# Fitting a minibinder to the MftR C-terminal domain

The site on this target, an MftR C-terminal domain-containing protein from Actinomycetes, mixes greasy and charged surface. Leucines and a tyrosine lie among glutamates and arginines, so a binder has to cover hydrocarbon without stranding polar groups away from water. All structures and outcomes here come from computation rather than experiment.

Target sequence: MNHDSVSGLQWKAFDQEVETMRELLAGLPGELPVLEAVRRAVLGANQYRVGDLAELRMRVSLLAGPVPGLANDDALHYGAWERAVSAYVGRRSGQPADSLYPITVGRVVLAVCCAAYEYWARRADGDLSGYLDAALRSLATGFGYVH

Starting binder, 94 residues: MTREEKIEEALDILEKAKKIIGLKMNSEIKPKEVLGRVFYLLVKEYGKDDVLDMSNEEFREAAAEVVEGLSDEEIDDLYEEAIEMSKFLDWLYS

Predicted structure:
Amino acid sequence: MNHDSVSGLQWKAFDQEVETMRELLAGLPGELPVLEAVRRAVLGANQYRVGDLAELRMRVSLLAGPVPGLANDDALHYGAWERAVSAYVGRRSGQPADSLYPITVGRVVLAVCCAAYEYWARRADGDLSGYLDAALRSLATGFGYVH
Amino acid sequence: MTREEKIEEALDILEKAKKIIGLKMNSEIKPKEVLGRVFYLLVKEYGKDDVLDMSNEEFREAAAEVVEGLSDEEIDDLYEEAIEMSKFLDWLYS
């Protein structure tokens, strides 16, 4: 299977996930804590898949590595994902989306989601939504959970 | 439940799921699940942007045409898939 062919499908679905996240964040209850709204939007964007999870698992496995610092075209797509979150955080906090706090939240949310994707990709029977949920809940608690 | 009751409940849920599923549709990839195939066929006929821009009434009418053409087995699968989606949607907006 040609990696370039799989990569093309990968970004279309990834970009569609970003658009779904934006739509959900615009419509979720405004009184939710910011990270709870983000958690729900990520889970909602990942709830249904058109393509096969085996294809997603292979894509993540082929691209294994730190999310920040990937190739320039990868950075474009991950940047859009981060900005969907930082734009929302900026709106909720009254800060510019490109200021430190919204940027920090967007970067960290992407990082924990990528950890969940990578962890899931190594599991034969793993539940992607479950791993995303666990990672995002850990972030929301400030990583205070101990066993 | 009757076939008609399953269809009505599935259509209610499809309206609620329009944005989540519709935004993910790719007219070149045919989904395996029946729920996804309903959206695939709508996107193929009307175009993704037009499906997403439909009013609830327009969407329900268009989706009903697709769903009414499904076999009884496909309706059963659609209903089961829709019930799982409904549980998620109830949580999502709670």
């Amino acid at each position: 299977m040609n990696h370039d062919s799989v990569s093309g499908l990968q970004w279309k679905a990834f970009d569609q996930e970003v658009e779904t996240m934006r739509e959900l964040l615009a419509g979720l209850p405004g009184e939710l804590p910011v990270l709870e709204a983000v958690r729900r939007a990520v889970l909602g964007a990942n709830q249904y898949r058109v393509g096969d999870l085996a294809e997603l698992r292979m894509r993540v496995s082929l691209l294994a590595g730190p999310v920040p610092g990937l190739a320039n075209d990868d950075a474009l797509h991950y940047g859009a994902w981060e900005r969907a979150v930082s734009a929302y955080v900026g709106r909720r906090s009254g800060q510019p989306a490109d200021s430190l706090y919204p940027i920090t939240v967007g970067r960290v949310v992407l990082a924990v989601c990528c950890a969940a994707y990578e962890y899931w990709a190594r599991r034969a029977d793993g539940d992607l939504s479950g791993y995303l949920d666990a990672a995002l809940r850990s972030l929301a608690t400030g990583f205070g959970y101990v066993h | 439940m009757t076939r008609e009751e399953k269809i009505e409940e599935a259509l209610d849920i499809l309206e609620k799921a329009k944005k989540i599923i519709g935004l993910k549709m790719n007219s070149e990839i045919k989904p395996k699940e029946v729920l996804g195939r309903v959206f695939y066929l709508l996107v193929k006929e009307y175009g993704k942007d037009d499906v997403l821009d439909m009013s609830n009434e327009e969407f329900r009418e268009a989706a009903a045409e697709v769903v009414e053409g499904l076999s009884d087995e496909e309706i059963d699968d659609l209903y089961e898939e829709a019930i799982e989606m409904s549980k998620f949607l109830d949580w999502l907006y709670s």

Each variant changes binder residues in the baseline, the best design so far, and is compared with it.

## The leucine patch and neighbouring loops

We begin with K19→Y, I20→Q, I29→S and Y93→S. Binder K19 forms a salt bridge with target E23, while I20, I29 and Y93 rest against target L24, V50 and L28, respectively. If these changes are made, the binder is predicted to bind far worse. No reliable pose emerges. Losing a charge pair and several hydrophobic contacts together is probably too much, though I cannot apportion the blame.

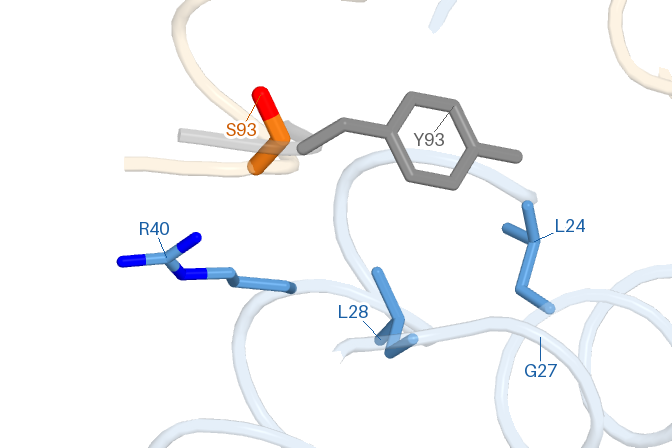
Y93→S, laid onto the earlier pose, with the old side chain gray, the new one orange, and target L24, G27, L28 and R40 blue. Each close-up shows one of several predicted models, with close polar atoms joined by dashes; the discussion ignores those that don't recur across predictions.

Next come M25→V, K30→P, L41→D and M85→Q. Binder M25 touches target V50 and hydrogen-bonds through its backbone to Q16, M85 grazes target Q47 and Y48, and the other two make no lasting contact. In this variant, predicted recognition improves, and it becomes the baseline. Binder Q85 now hydrogen-bonds to target Q47, and K24 to the backbone of target G44, while V25 only brushes Q16. Giving Q47 an amide partner may help, but no change is tested alone.

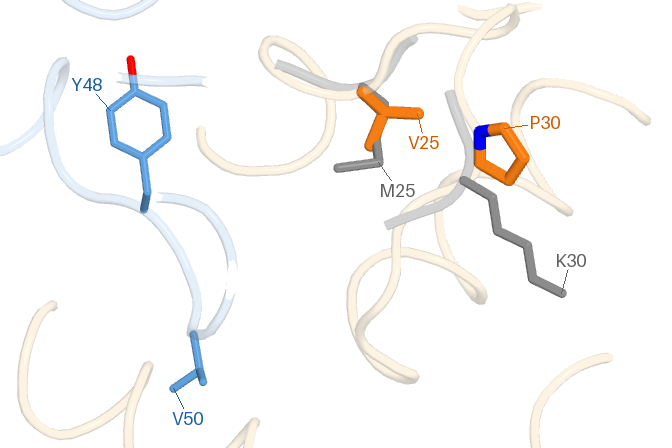
M25→V and K30→P, with target Y48 and V50.

I20→L and L92→E alter two residues that lean on target L24. Binder L92 also meets target L28 and R40, with a backbone hydrogen bond to the arginine. The computed outlook is strongly negative, with no convincing placement of the binder. A carboxylate beside two leucines is the likelier culprit, even with an arginine nearby, although the different branching at position 20 could contribute.

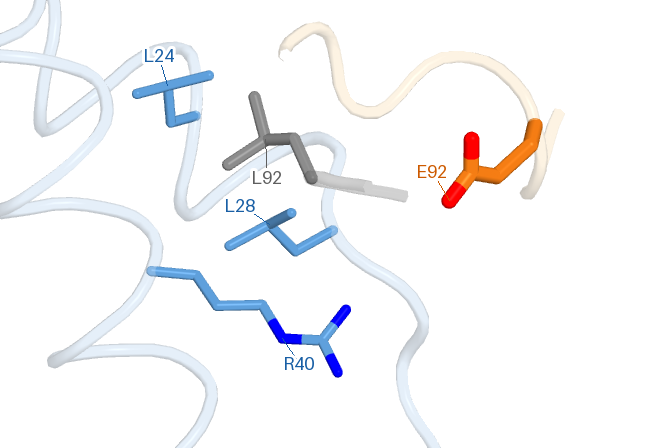
L92→E, laid onto the earlier pose, with target L24, L28 and R40.

## Around the target's tyrosine loop

E33→Q and E84→S remove two acids that skim target R49, with E33 also near target V50. With these in place, the target is predicted to be engaged less well than by the baseline. Neither replacement holds a contact. Binder I20 and K24 settle against target Y48, and the Q85 hydrogen bond moves there from target Q47. Perhaps the acids supply a loose attraction to R49.

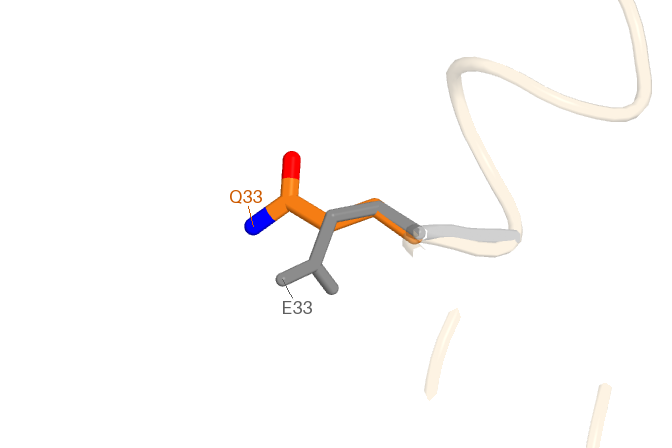
E33→Q, with the old binder laid onto the new pose and no target residue close enough to draw.

Now take K24→H and N26→F. Binder K24 hydrogen-bonds to the target backbone at G44 and Q47, and N26 just reaches target L9. My expectation from the model is that this pair weakens binding. The pose shifts: binder H24, Q85, F88 and L89 gather on target Y48, while contacts with target E23, L24 and Q47 are lost. Histidine bonds to the Y48 backbone, but its shorter reach may pull the binder out of register.

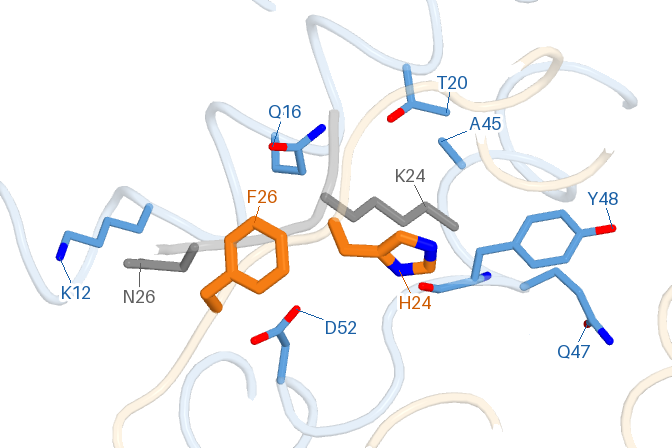
K24→H and N26→F, with target residues including K12, A45, Q47 and Y48.

L35→M and E81→K change residues with no regular target partner. Modelled in the complex, this variant appears to be a weaker binder. Neither new side chain finds a partner, and binder K24 gains packing against target Y48, so the contacts do not explain the loss.

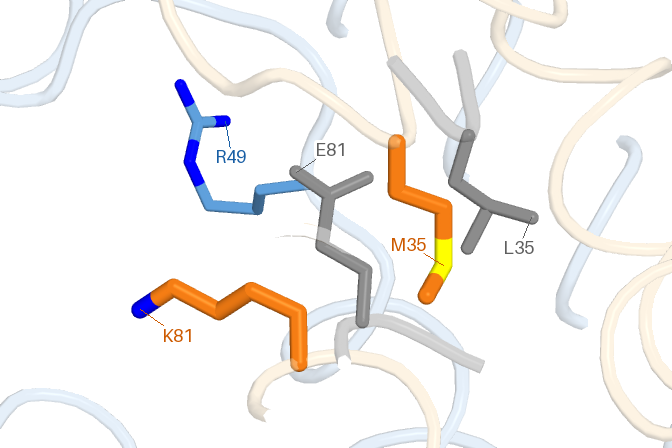
L35→M and E81→K, with target R49.

## The binder's C-terminal end

In L35→R and L92→V, the first leucine has no stable target contact, while the second sits among target L24, L28 and R40. If both are replaced, binding is expected to worsen. Binder R35 stays unengaged, and V92 lies against target R40 and L43, its backbone bonding to R39. Binder W91 picks up target S129 and D133, but contacts from K19 to target E23, and from K24 and F88 to target G44, disappear. Valine may be too short to reach both L24 and L28.

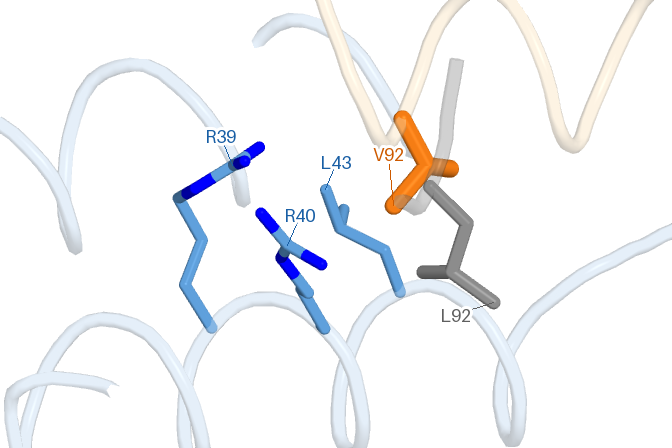
L92→V, with the old binder laid onto the new pose, beside target R39, R40 and L43.

E81→R and S94→K both add positive charge. Binder E81 has no persistent contact, and the S94 backbone hydrogen-bonds to target R40. Here, predicted recognition is far poorer than in the baseline. The model finds no dependable pose. I suspect repulsion by the target's arginines, which would also fit the earlier result with lysine at 81.

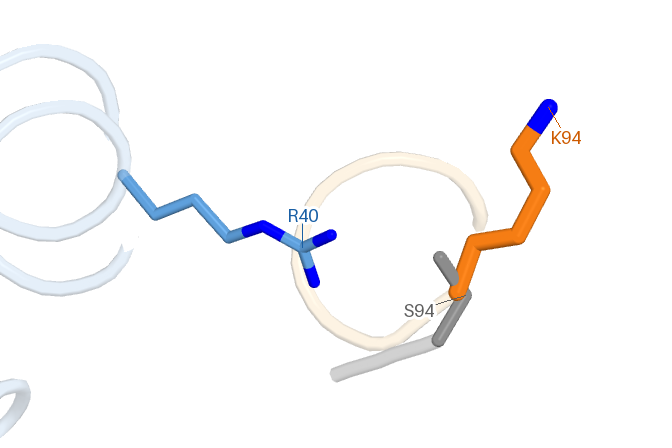
S94→K, with target R40.

Then come L23→V and L92→Y. Binder L23 lies along target E19 and E23, and L92 occupies its niche between target L24, L28 and R40. The predicted effect is strongly unfavourable, and the binder's placement becomes uncertain. Tyrosine may overfill a niche that seems poorly suited to valine or glutamate too, though shortening residue 23 could also matter.

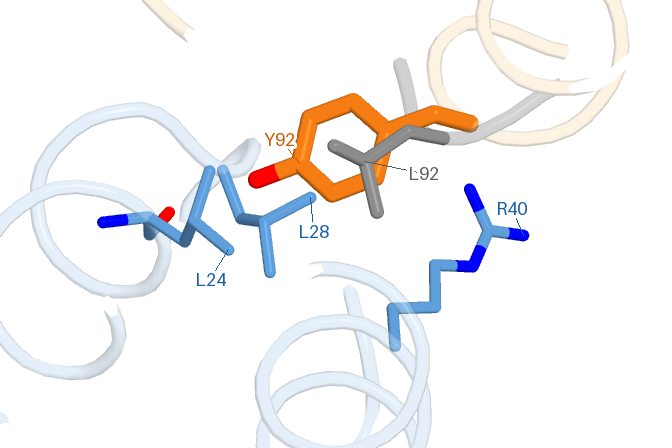
L92→Y, with target L24, L28 and R40.

## The binder's first helix and its surroundings

Consider K19→L and I29→P. In the baseline, binder K19 rests on target E23 without the starting salt bridge, and I29 no longer holds a contact. With these changes, the modelled target is engaged better, and both join the baseline. Binder L19 spans target E23 and L24, P29 brushes target V50, and F88 gains target L43. Leucine plausibly suits the glutamate's hydrocarbon stem and the adjoining leucine, while proline may stiffen the loop.

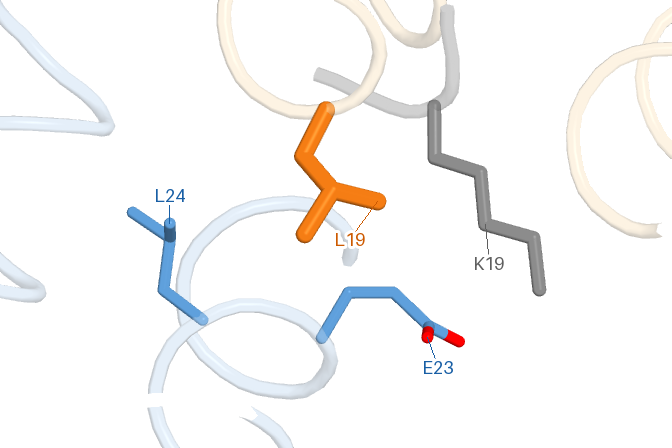
K19→L, with target E23 and L24.

Another variant combines I20→S, K24→R, S27→Y and K32→Q. Binder I20 covers target L24 and G44, while K24 lies against target Y48 and bonds to the backbone there and at A45. Binder S27 grazes target K12 and Q16, and K32 has no fixed partner. I expect from the calculation that binding weakens greatly. No trustworthy pose remains. Serine gives up hydrophobic surface, and arginine's broad tip may not fit where lysine's does.

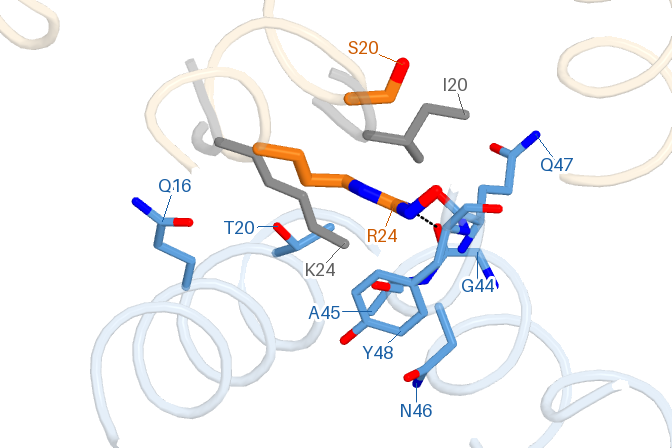
K24→R and I20→S, with target residues including Q16, G44, A45 and Y48.

E28→D and K87→E shorten one acid and reverse one charge, at positions without sustained target contact. The modelled variant looks like a much stronger binder and becomes the baseline. Neither replacement engages the target steadily, and the only added contact is binder I20 against target Q47, which hardly explains so large a gain. Loop geometry or longer-range electrostatics might be responsible.

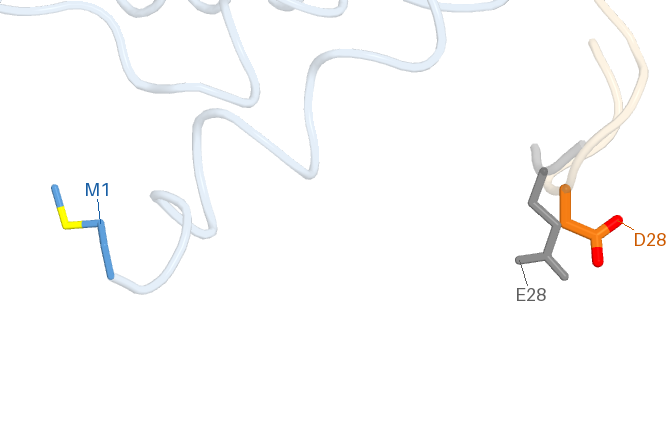
E28→D, with target M1.

L23→R, K48→L, F88→W and W91→R span the interface. Binder L23 covers target E19, T20 and E23, and K48 forms a salt bridge with E19. Binder F88 lies over target L43, G44 and Q47, while W91 meets target L43 and R40, its backbone bonding to the latter. If all four are made, predicted binding is far worse, without a credible pose. Breaking the salt bridge while putting charges at packing positions probably compounds the damage.

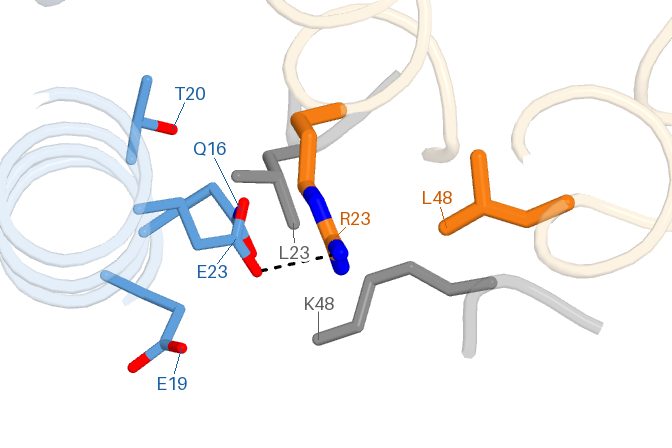
L23→R and K48→L, with target Q16, E19, T20 and E23.

K24→Q and Q85→Y replace two hydrogen-bonding residues. Binder K24 reaches past target Q16 to the backbone of A45 and Y48, and Q85 pairs with target Q47. In this variant, computed recognition is much poorer, and the complex is poorly defined. Glutamine, like histidine and arginine, may fail to mimic lysine's slender reach and compact charge, but the bulky tyrosine could equally be responsible.

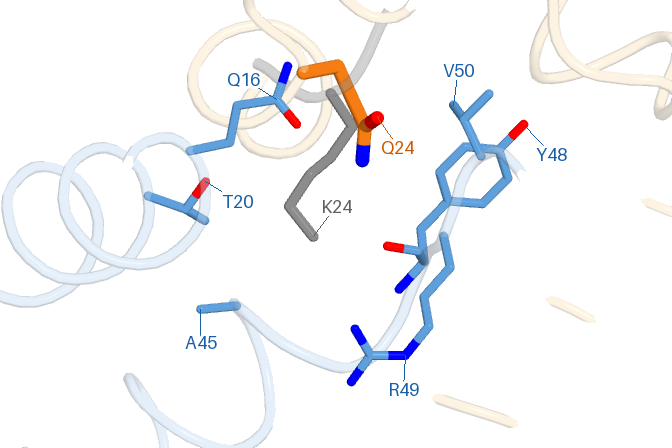
K24→Q, laid onto the earlier pose, with target residues including Q16, A45 and Y48.

With L19→S and V25→Q, the outgoing leucine covers target E23 and L24, and the valine lightly touches target Y48 and V50. With both replaced, predicted engagement falls far below the baseline's. Neither new residue keeps a contact. Binder I20 trades target G44 and Q47 for Y48, and L23 leaves target T20. New contacts from binder K24 and Q85 to the tyrosine loop apparently cannot offset the lost packing.

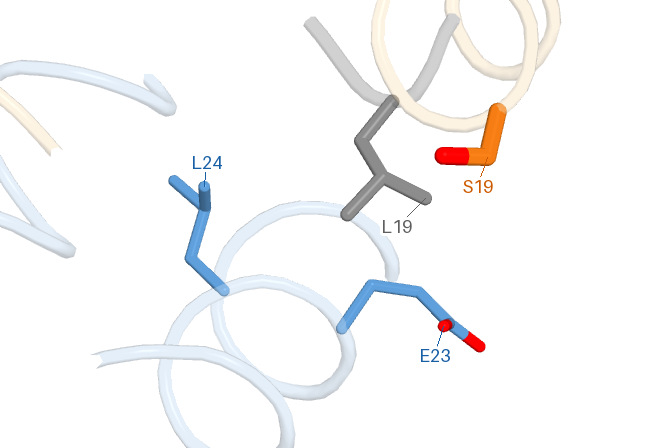
L19→S, with target E23 and L24.

## The whole interface

The best design is the E28→D, K87→E variant, which also carries K19→L, M25→V, I29→P, K30→P, L41→D and M85→Q. It is predicted to bind far better than the start, with a confidently modelled interface.

Its sequence: MTREEKIEEALDILEKAKLIIGLKVNSDPPPKEVLGRVFYDLVKEYGKDDVLDMSNEEFREAAAEVVEGLSDEEIDDLYEEAIEQSEFLDWLYS

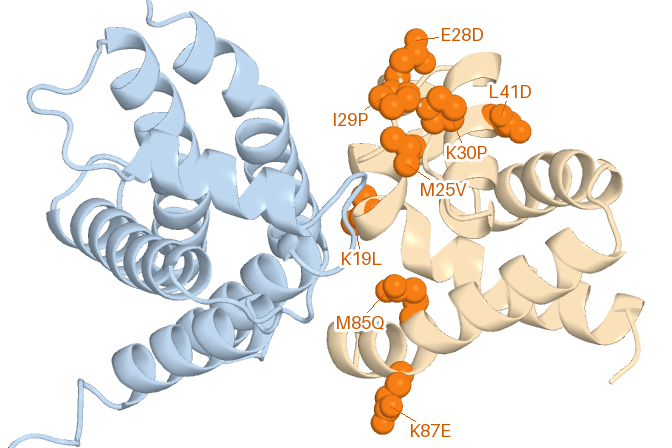
The final complex, with the target pale blue, the binder pale orange, and side chains that differ from the start as orange spheres.

The predictions favor aliphatic side chains at binder 19, 20 and 23, covering the target helix around E23 and L24. They favor lysine at 24 for the backbone of target A45 and Y48, glutamine at 85 for target Q47, and lysine at 48 opposite target E19. On the last helix, aromatic F88, W91 and Y93 accompany a leucine at 92, together covering target L24, L28, R40, L43 and G44. Because the changes come in groups, each preference is an inference.

The predictions disfavor polar replacements at the packing positions, resizing residue 92, and adding positive charge at 81 and 94. Extra contact with target Y48 is no guarantee of improvement, since several variants gain it and are still predicted to bind worse.